# A nanobody interface on a Campylobacter uracil-DNA glycosylase

A phenylalanine on a β-strand marks the site studied here, beside a loop and a short helix bearing adjacent isoleucines. The target is uracil-DNA glycosylase from an unclassified Campylobacter, possibly a single domain of it, and the binder is a 125-residue nanobody. All complex structures are predicted, and effects on binding are computed from them, not measured.

Target sequence: MTKSQIYRLYCYRAFGYKYVDEGFLLEDYDIWFDDLDKLKKELKFCNLCELCKTRNNVLIPSGNENAKIMIVFESPGFSADKNATAYNGQLGEKFFEIFEEVVGVSVKECYTTFLMKCRIPQNRKIDRNLLLKCAPYLSDEIRILKPKAVLSFGELCAKVLLRNDNLPSLDIIHGSLFKDSGITYIPTFGVNFLLSNPSRIDDFKSDLEKIKQSL

Starting binder: QVQLVESGGGLVQTGGSLRLSCAASGRTSSINKMGWFRQAPGKEREFVSSINWSDGSAFYANSVKGRFTISRDNAKNTVYLQMNSLKAEDTAVYYCAALPVIEISSVSNRGLLYWGQGTQVTVSS

The predicted pose of the binder on its target:
């Protein structure tokens, strides 16, 4: 991280940029890191936003740092936050089992990360202030990893990754292939939505089949 | 650009059926998905059904699953919505939508869907 980038991180922390432009999308983020090891080291003790006060653990990206498939969740759930891993817990285990069955690859061969690296407290929404302080990690991860396919869960991940605040409902765009710079982005439903709507699990499986077409 | 024209709306009794059609014209080779949304007075527009243009896989809102069937005719660039067992809460303006194949623009923050003008469906008791 350059001295300018470090200064900007401290400014975000110090001033709590409440008035940052609504149009701040993935492409508008500054480059913070050019190396995943440096990114992970800084992330481990990150205190750029208020979520550091309520998390048990920050979720470090996991899996293969040369993966062709990146998996992006919106934020850590209770189990991930408590255990510092995306691989356990009912939510993670269920969807990873389905992923491995349909896609035919181990999740350990993928790169798993979060849009928000820290758990969101109950009744707190992910707003633009939080996004500005955390989303640059994801932007850097994509730039460094250069995956062939990015599977993202939920509306907010889709809006950030597709750089479109007026994105149509996931009901119509899930499983569609969106291409940029040699990367195929495949949005799917949020984890909590799928858990509350088990009849939509077959739709999720259909979306996973699209990953195979992108490899 | 793609233009969408809906037809087949009308008045029907509870328990009845209607079949909606949406014909696409213009640059139809760029269509990725087509689908149906509906909007009742005073309510937000809501998803009804969609179909992948290439493989015909279909998706439904829970409120219509089992009662509505979406289908396509690629040769006619037309999508259909067969609506059976209609209920009063199905009363709405039904809009056809098309999602094109998209290369993501790095600077655009705009809507991605093409929309029809809508067709009224009224279910009376």
């Amino acid at each position: 991280m350059t001295k300018s980038q470090i200064y900007r991180l401290y400014c975000y922390r110090a001033f709590g940029y409440k008035y940052v432009d609504e149009g701040f999308l993935l492409e508008d983020y500054d480059i913070w890191f050019d190396d995943l090891d440096k990114l992970k080291k800084e992330l481990k003790f990150c205190n750029l936003c208020e979520l550091c006060k309520t998390r048990n653990n920050v979720l470090i990206p996991s899996g293969n740092e040369n993966a062709k498939i990146m998996i992006v969740f919106e934020s850590p759930g209770f189990s991930a936050d408590k255990n510092a891993t995306a691989y356990n817990g009912q939510l993670g285990e269920k969807f990873f089992e389905i992923f491995e069955e349909v896609v035919g690859v181990s999740v350990k061969e993928c790169y798993t990360t979060f849009l928000m690296k820290c758990r969101i407290p109950q009744n707190r929404k992910i707003d633009r202030n939080l996004l500005l302080k955390c989303a640059p990690y994801l932007s850097d991860e994509i730039r460094i990893l250069k995956p062939k396919a990015v599977l993202s869960f939920g509306e907010l991940c889709a809006k950030v990754l597709l750089r479109n605040d007026n994105l149509p409902s996931l009901d119509i765009i899930h499983g569609s292939l969106f291409k940029d710079s040699g990367i195929t982005y495949i949005p799917t439903f949020g984890v909590n939505f799928l858990l509350s709507n088990p009849s939509r699990i077959d739709d999720f499986k259909s979306d996973l089949e699209k990953i195979k077409q992108s490899l | 650009q793609v233009q969408l024209v809906e037809s087949g709306g009308g008045l029907v009794q509870t328990g009845g059926s209607l079949r909606l059609s949406c014909a696409a014209s213009g640059r139809t080779s760029s269509i990725n998905k087509m689908g149906w949304f509906r909007q009742a007075p005073g309510k937000e527009r809501e998803f009804v059904s969609s179909i992948n243009w290439s493989d015909g896989s279909a998706f439904y809102a829970n409120s219509v699953k089992g009662r509505f069937t979406i289908s396509r005719d690629n040769a006619k660039n037309t999508v259909y919505l067969q609506m059976n067992s209609l209920k009063a809460e199905d009363t709405a303006v039904y809009y056809c939508a098309a999602l094109p194949v998209i290369e993501i623009s790095s600077v655009s923050n705009r809507g991605l869907l093409y929309w029809g003008q809508g067709t009224q469906v009224t279910v009376s008791s």

Numbering is sequential along each chain, with no antibody scheme applied. The binder's CDR3 runs along the strand containing that phenylalanine, target F178, while CDR1 and the framework meet target D171 to H174, and CDR2 reaches the helix carrying target D203, S206 and K210. Each step modifies the reference, meaning the best design so far.

## CDR3 and the surface around target P168

Swap in G35S, S50R and L112F, and the binder is predicted to end up far weaker. In the reference, binder G35 and S50 graze target I172, and CDR3 residue L112 rests against target P168. The variant has no reliable pose. All three side chains grow, so crowding is plausible, but none can be singled out.

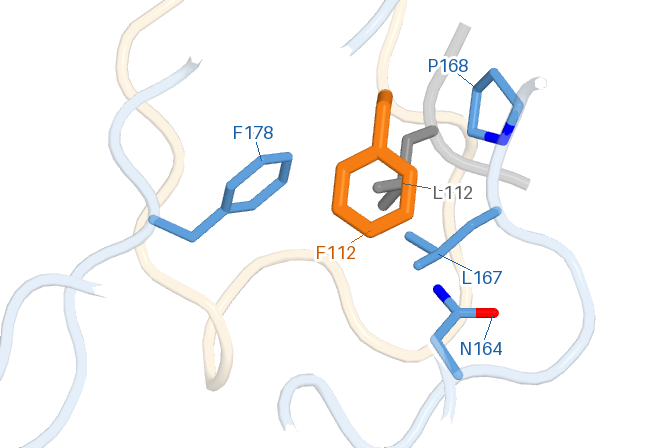
Binder L112F near target N164, L167, P168 and F178, with the old side chain gray, the new one orange and target residues blue. Dashes in these pictures mark polar contacts in a single prediction; the discussion ignores those that don't recur across predictions.

Predicted affinity for the S108T variant stays about the same. Binder S108, in CDR3, only brushes target R163 and N164, and threonine makes no lasting contact. The added methyl group seems to have nothing to engage, and serine stays.

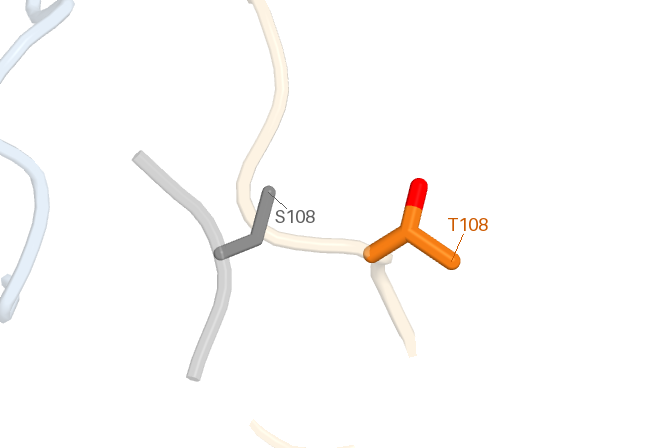
Binder S108T, with the old binder overlaid on the new pose and no target residue close enough to draw.

As long as L112E is included, the binder is expected to fall far short of the reference. The leucine covers target P168, whereas the glutamate variant cannot be placed with confidence. A carboxylate is probably a poor partner for the nonpolar proline ring, which cannot repay the cost of stripping away its water.

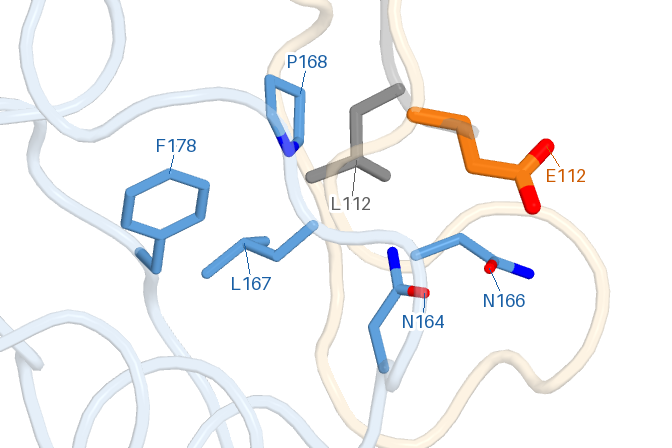
Binder L112E beside target N164, N166, L167, P168 and F178.

Modelled engagement of the target by the S50N and L112F variant wanes sharply. Binder S50, in CDR2, lies at the fringe of target D171 and I172, and L112 lies on target P168. No dependable pose emerges. The phenylalanine is shared with the first step, but again it is not tested alone.

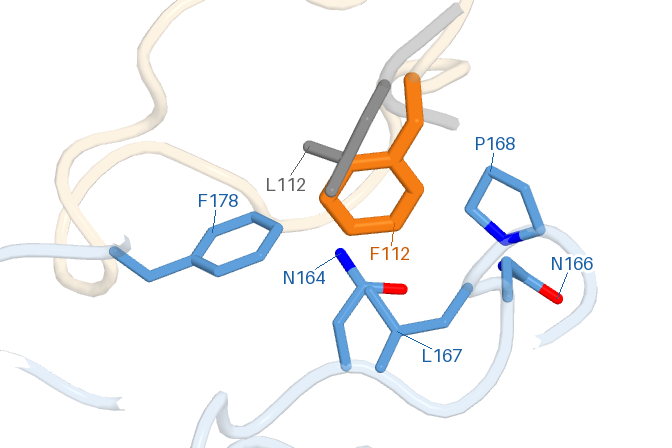
Binder L112F beside target N164, L167, P168 and F178.

## CDR1, CDR2 and the surface from target H174 to K210

The computed call for F59L is that binding is far down. In CDR2, binder F59 spans target H174, D203 and S206, and with leucine the pose becomes uncertain. Leucine is still hydrophobic, which suggests that the shape and reach of the flat ring matter here.

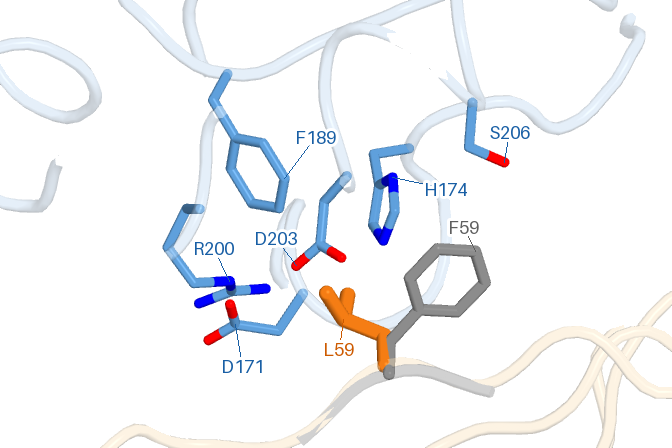
Binder F59L, overlaid on the earlier pose, near target H174, D203 and S206.

Bearing S29D, N32D and R110S, the binder is predicted to bind more strongly. In CDR1, binder N32 only skims target S176 and L177, whereas D32 hydrogen-bonds to the L177 backbone and forms a salt bridge with target K210, which binder D55 gives up. Binder position 29 makes no steady contact either way. In CDR3, position 110 loses its backbone hydrogen bond to target N164, and N109 loses its bond to the target D165 backbone. D32 is a plausible source of the gain, though it is not isolated. All three substitutions enter the reference.

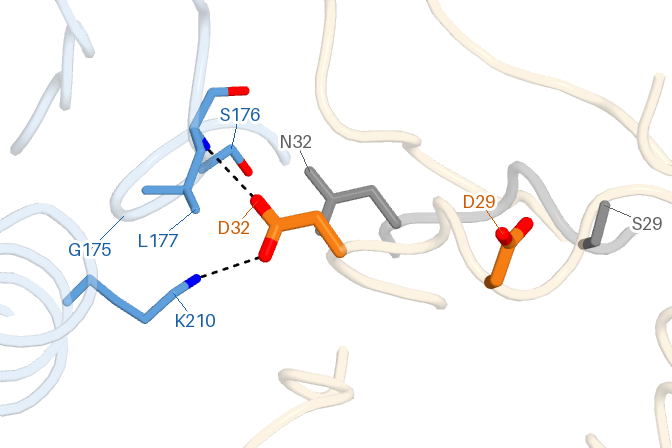
Binder N32D and S29D, with target G175, S176, L177 and K210.

Swap in K33Q and L112F, and the model yields a far weaker binder. Binder K33, in CDR1, lies along target I172 and hydrogen-bonds to the backbone of I172 and H174, while L112 here touches target P168 and F178. The variant has no trustworthy pose. Shorter, uncharged glutamine may serve those backbone groups poorly, but L112F confounds the comparison.

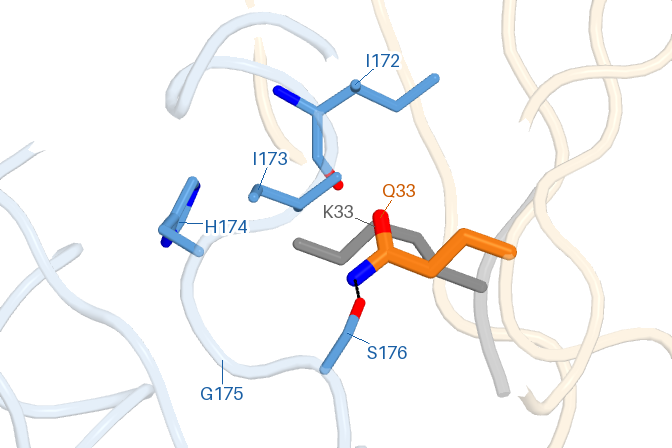
Binder K33Q beside target I172, I173, H174, G175 and S176.

Predicted affinity for the N52F variant goes up. Binder N52, in CDR2, scarcely reaches target S206 and K210, whereas phenylalanine settles against target G175, S176 and K210. The ring probably benefits from the open surface at the glycine and from the lysine's hydrocarbon stem. Binder D55 regains its salt bridge and S110 bonds to target N164 through its backbone, although binder K65 sits near the like-charged target R200. N52F is carried forward.

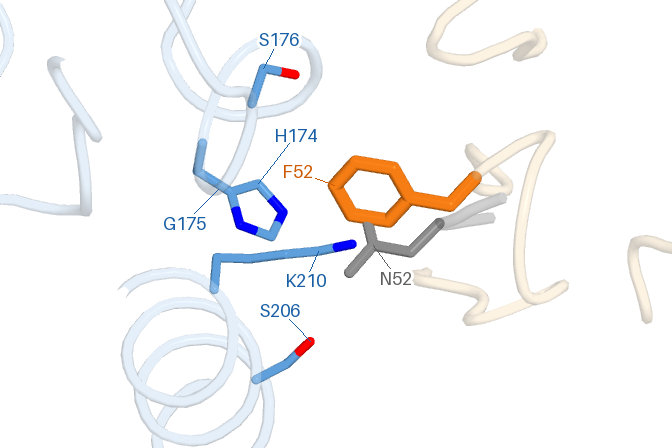
Binder N52F among target H174, G175, S176, S206 and K210.

## The rim and centre of the interface

With S108T included on this new background, the binder is expected to track the reference closely. Both side chains merely graze target N164. Binder N109 gains a hydrogen bond to the target N166 backbone, and K65 loses one to the target S199 backbone. This rim position again seems indifferent to the methyl group, and the reference stands.

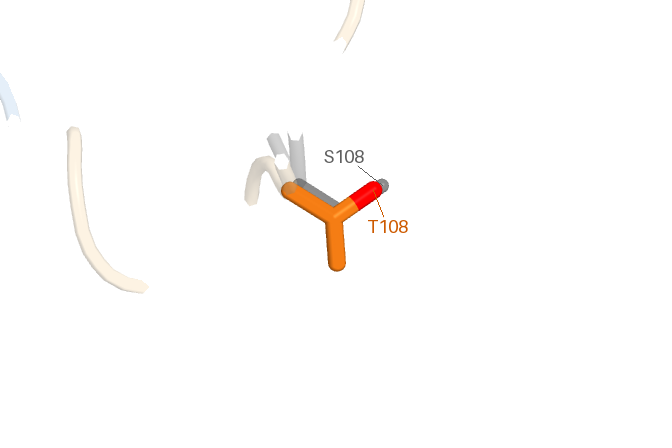
Binder S108T, with no target residue near enough to be shown.

Modelled engagement by the F59Y variant falls steeply. The tyrosine still lies against target H174 and D203, but hydrogen-bonds to target S206 where phenylalanine packed against it. Binder K65 again loses its bond to target S199. These contacts do not explain so large a drop. Together with F59L, the result suggests a close fit to an unsubstituted ring.

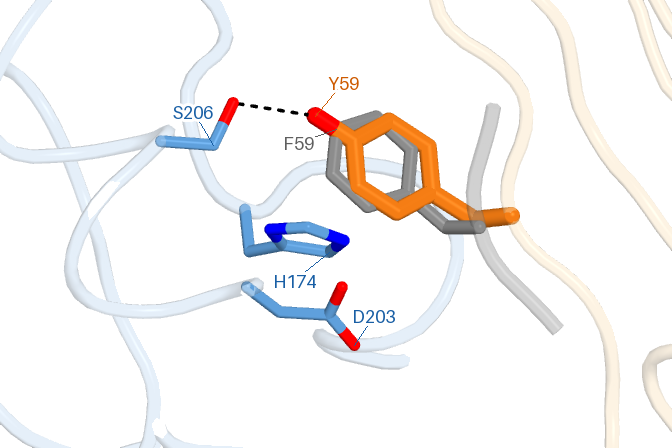
Binder F59Y against target H174, D203 and S206.

For L99F with L113W, the prediction is that binding is far down. In CDR3, binder L99 covers target I173, and L113 fits against target P168 and I172. With both enlarged, no convincing pose is found. The aromatic rings may overfill this hydrophobic patch, though either substitution could be responsible.

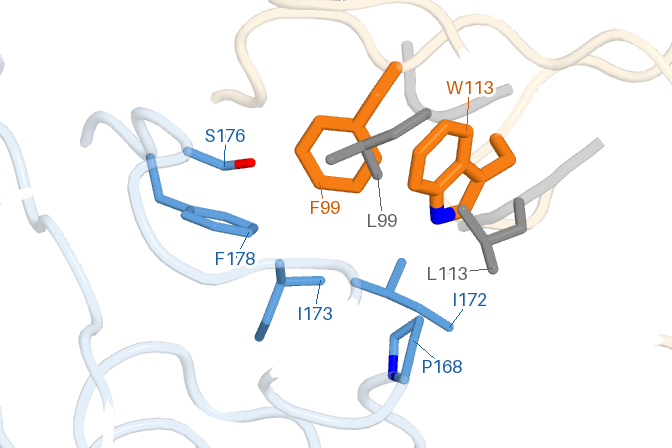
Binder L99F and L113W near target P168, I172, I173, S176 and F178.

## CDR3 along the target strand and its flanking contacts

Bearing M34I and I102V, the binder is computed to bind more strongly. Binder position 34, in CDR1, makes no steady target contact before or after. V102, like the isoleucine, rests on target F178 and pairs backbone to backbone with target K179, as suits a β-branched residue. Binder N109 gains contact with target L26. The contacts offer little explanation for the gain, and both substitutions join the reference.

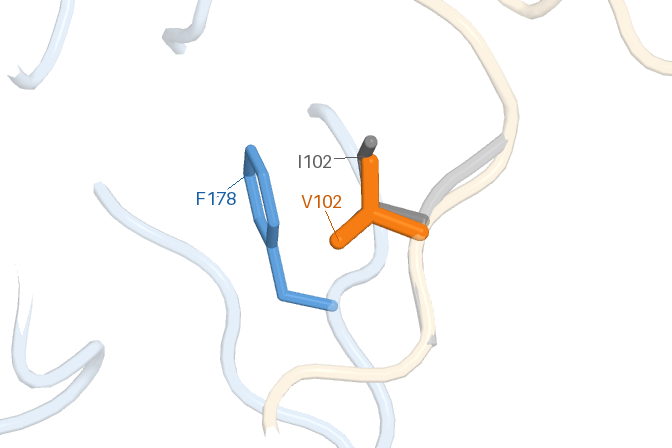
Binder I102V beside target F178.

Swap in F52W, E103W and L112F, and the binder is predicted to end up much weaker. Binder W52 keeps the partners of F52, W103 lies against target K179, which the glutamate only brushed, and F112 spreads from target P168 to N164, L167 and F178. Binder N109, however, loses its contact with target L26 and its bond to the D165 backbone. The added bulk may displace CDR3, so broader contact need not mean a better fit.

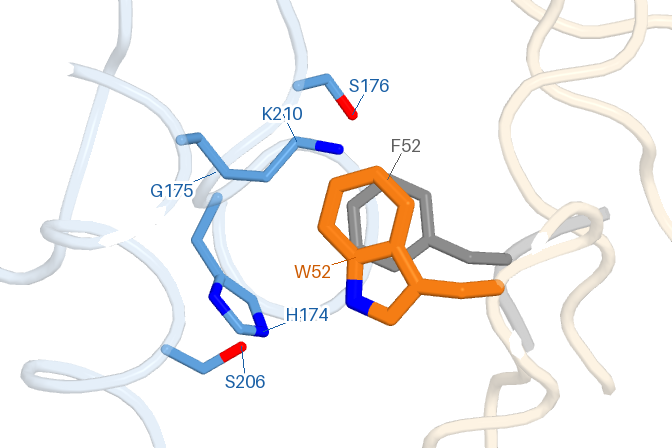
Binder F52W beside target H174, G175, S176, S206 and K210.

Predicted affinity for the S50G, I104K and N109F variant goes down. Binder I104 nestles among target L162, F178, K179, D180 and Y185, whereas lysine keeps only the backbone pairing with K179. F109 trades the asparagine's contacts with target L26, D165 and N166 for packing against L162 and F178 and a backbone bond to N164. G50 loses a marginal contact, and binder F59 shifts from target D203 and S206 toward I172. Lost hydrophobic packing at 104 is a likely contributor, but is not isolated.

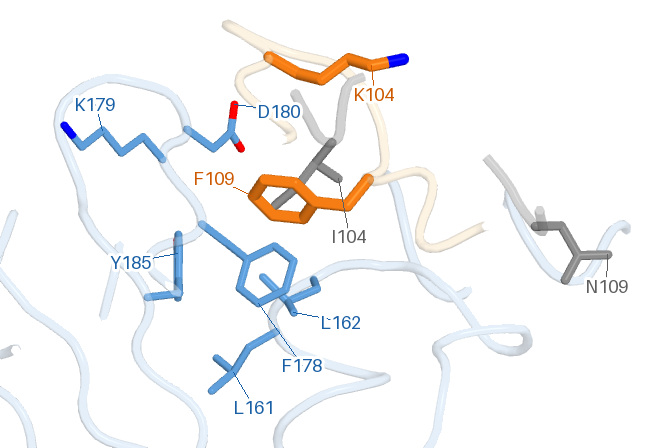
Binder N109F and I104K, with the old binder overlaid on the new pose, near target L162, F178, K179, D180 and Y185.

As long as D32H and N109Y are included, the binder is expected to underperform the reference by a wide margin. Binder D32 now hydrogen-bonds to target S176, while histidine packs against S176 and L177 and bonds to the L177 backbone. Y109 only grazes target N164, giving up the asparagine's contacts with L26, D165 and N166. That loss may matter more, though both changes remain suspects.

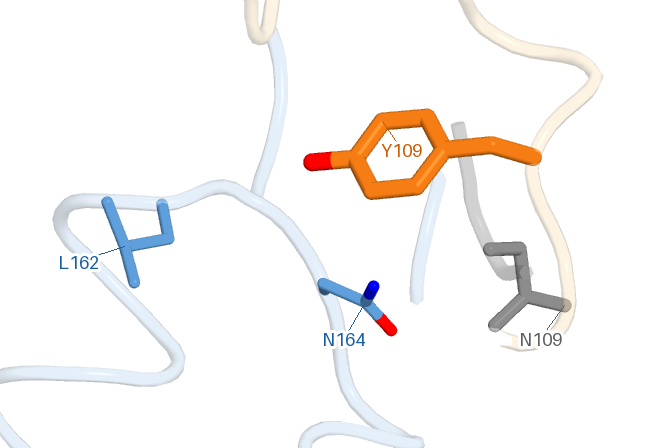
Binder N109Y, with the old binder overlaid on the new pose, near target L162 and N164.

Computed engagement by the D32P and L99N variant declines sharply. The reference bonds to target S176 through D32 and covers target I173 with L99, but the variant has no reliable pose. Proline cannot make that side-chain bond, and asparagine is a polar partner for isoleucine, so either could contribute.

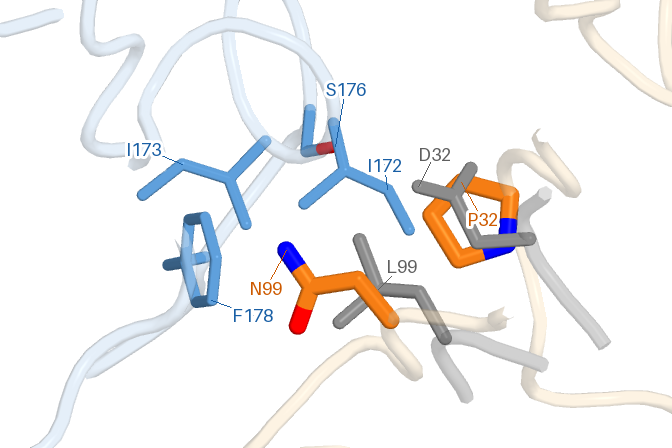
Binder L99N and D32P near target I172, I173, S176 and F178.

The modelled call for L112V is that binding is down. Binder V112 still touches target P168, as leucine does, but is shorter and probably fills the space less well. With the glutamate and phenylalanine variants, this suggests a preference for leucine's size and nonpolar character. L112 stays.

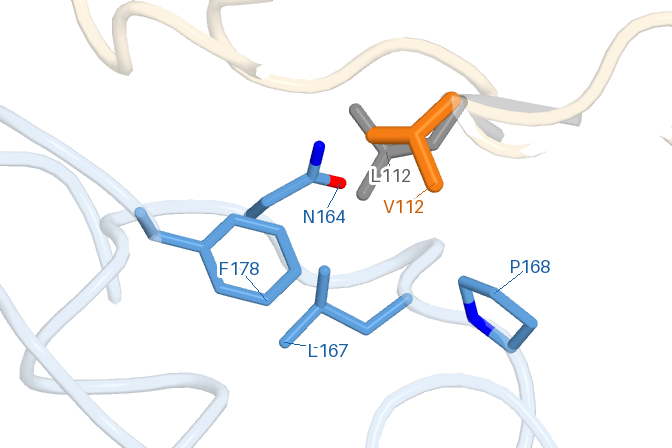
Binder L112V beside target N164, L167, P168 and F178.

## What the site asks of a binder

The best design overall carries S29D, N32D, M34I, N52F, I102V and R110S. Its modelled interface is confident, and it is predicted to bind far better than the starting nanobody.

Final binder: QVQLVESGGGLVQTGGSLRLSCAASGRTDSIDKIGWFRQAPGKEREFVSSIFWSDGSAFYANSVKGRFTISRDNAKNTVYLQMNSLKAEDTAVYYCAALPVVEISSVSNSGLLYWGQGTQVTVSS

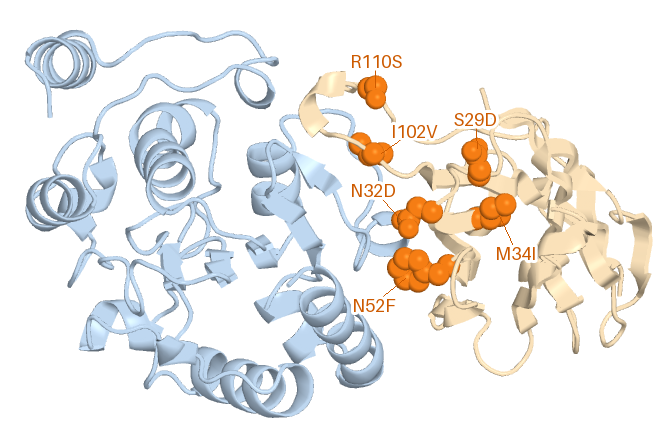
The whole final complex, with the target pale blue, the binder pale orange and side chains that differ from the start as orange spheres.

The predictions favor phenylalanine at binder positions 52, over target G175, S176 and K210, and 59, against target H174, D203 and S206. They also favor leucine at 112, on target P168. Single substitutions support all three.

The evidence is less direct for aliphatic V102 and I104 along target F178 and K179, and for L99 and L113 over the target's isoleucines. The same holds for the polar anchors: binder D32 at target S176, K33 at the I172 and H174 backbone, and N109 at D165 and N166. Framework F37 and F47 also contact the target but are untested, while position 108 accepts serine or threonine.

The predictions argue against leucine or tyrosine at 59 and against charge or a shorter chain at 112. More tentatively, they disfavor lysine at 104, asparagine at 99, and aromatic bulk at 99, 109, 112 and 113.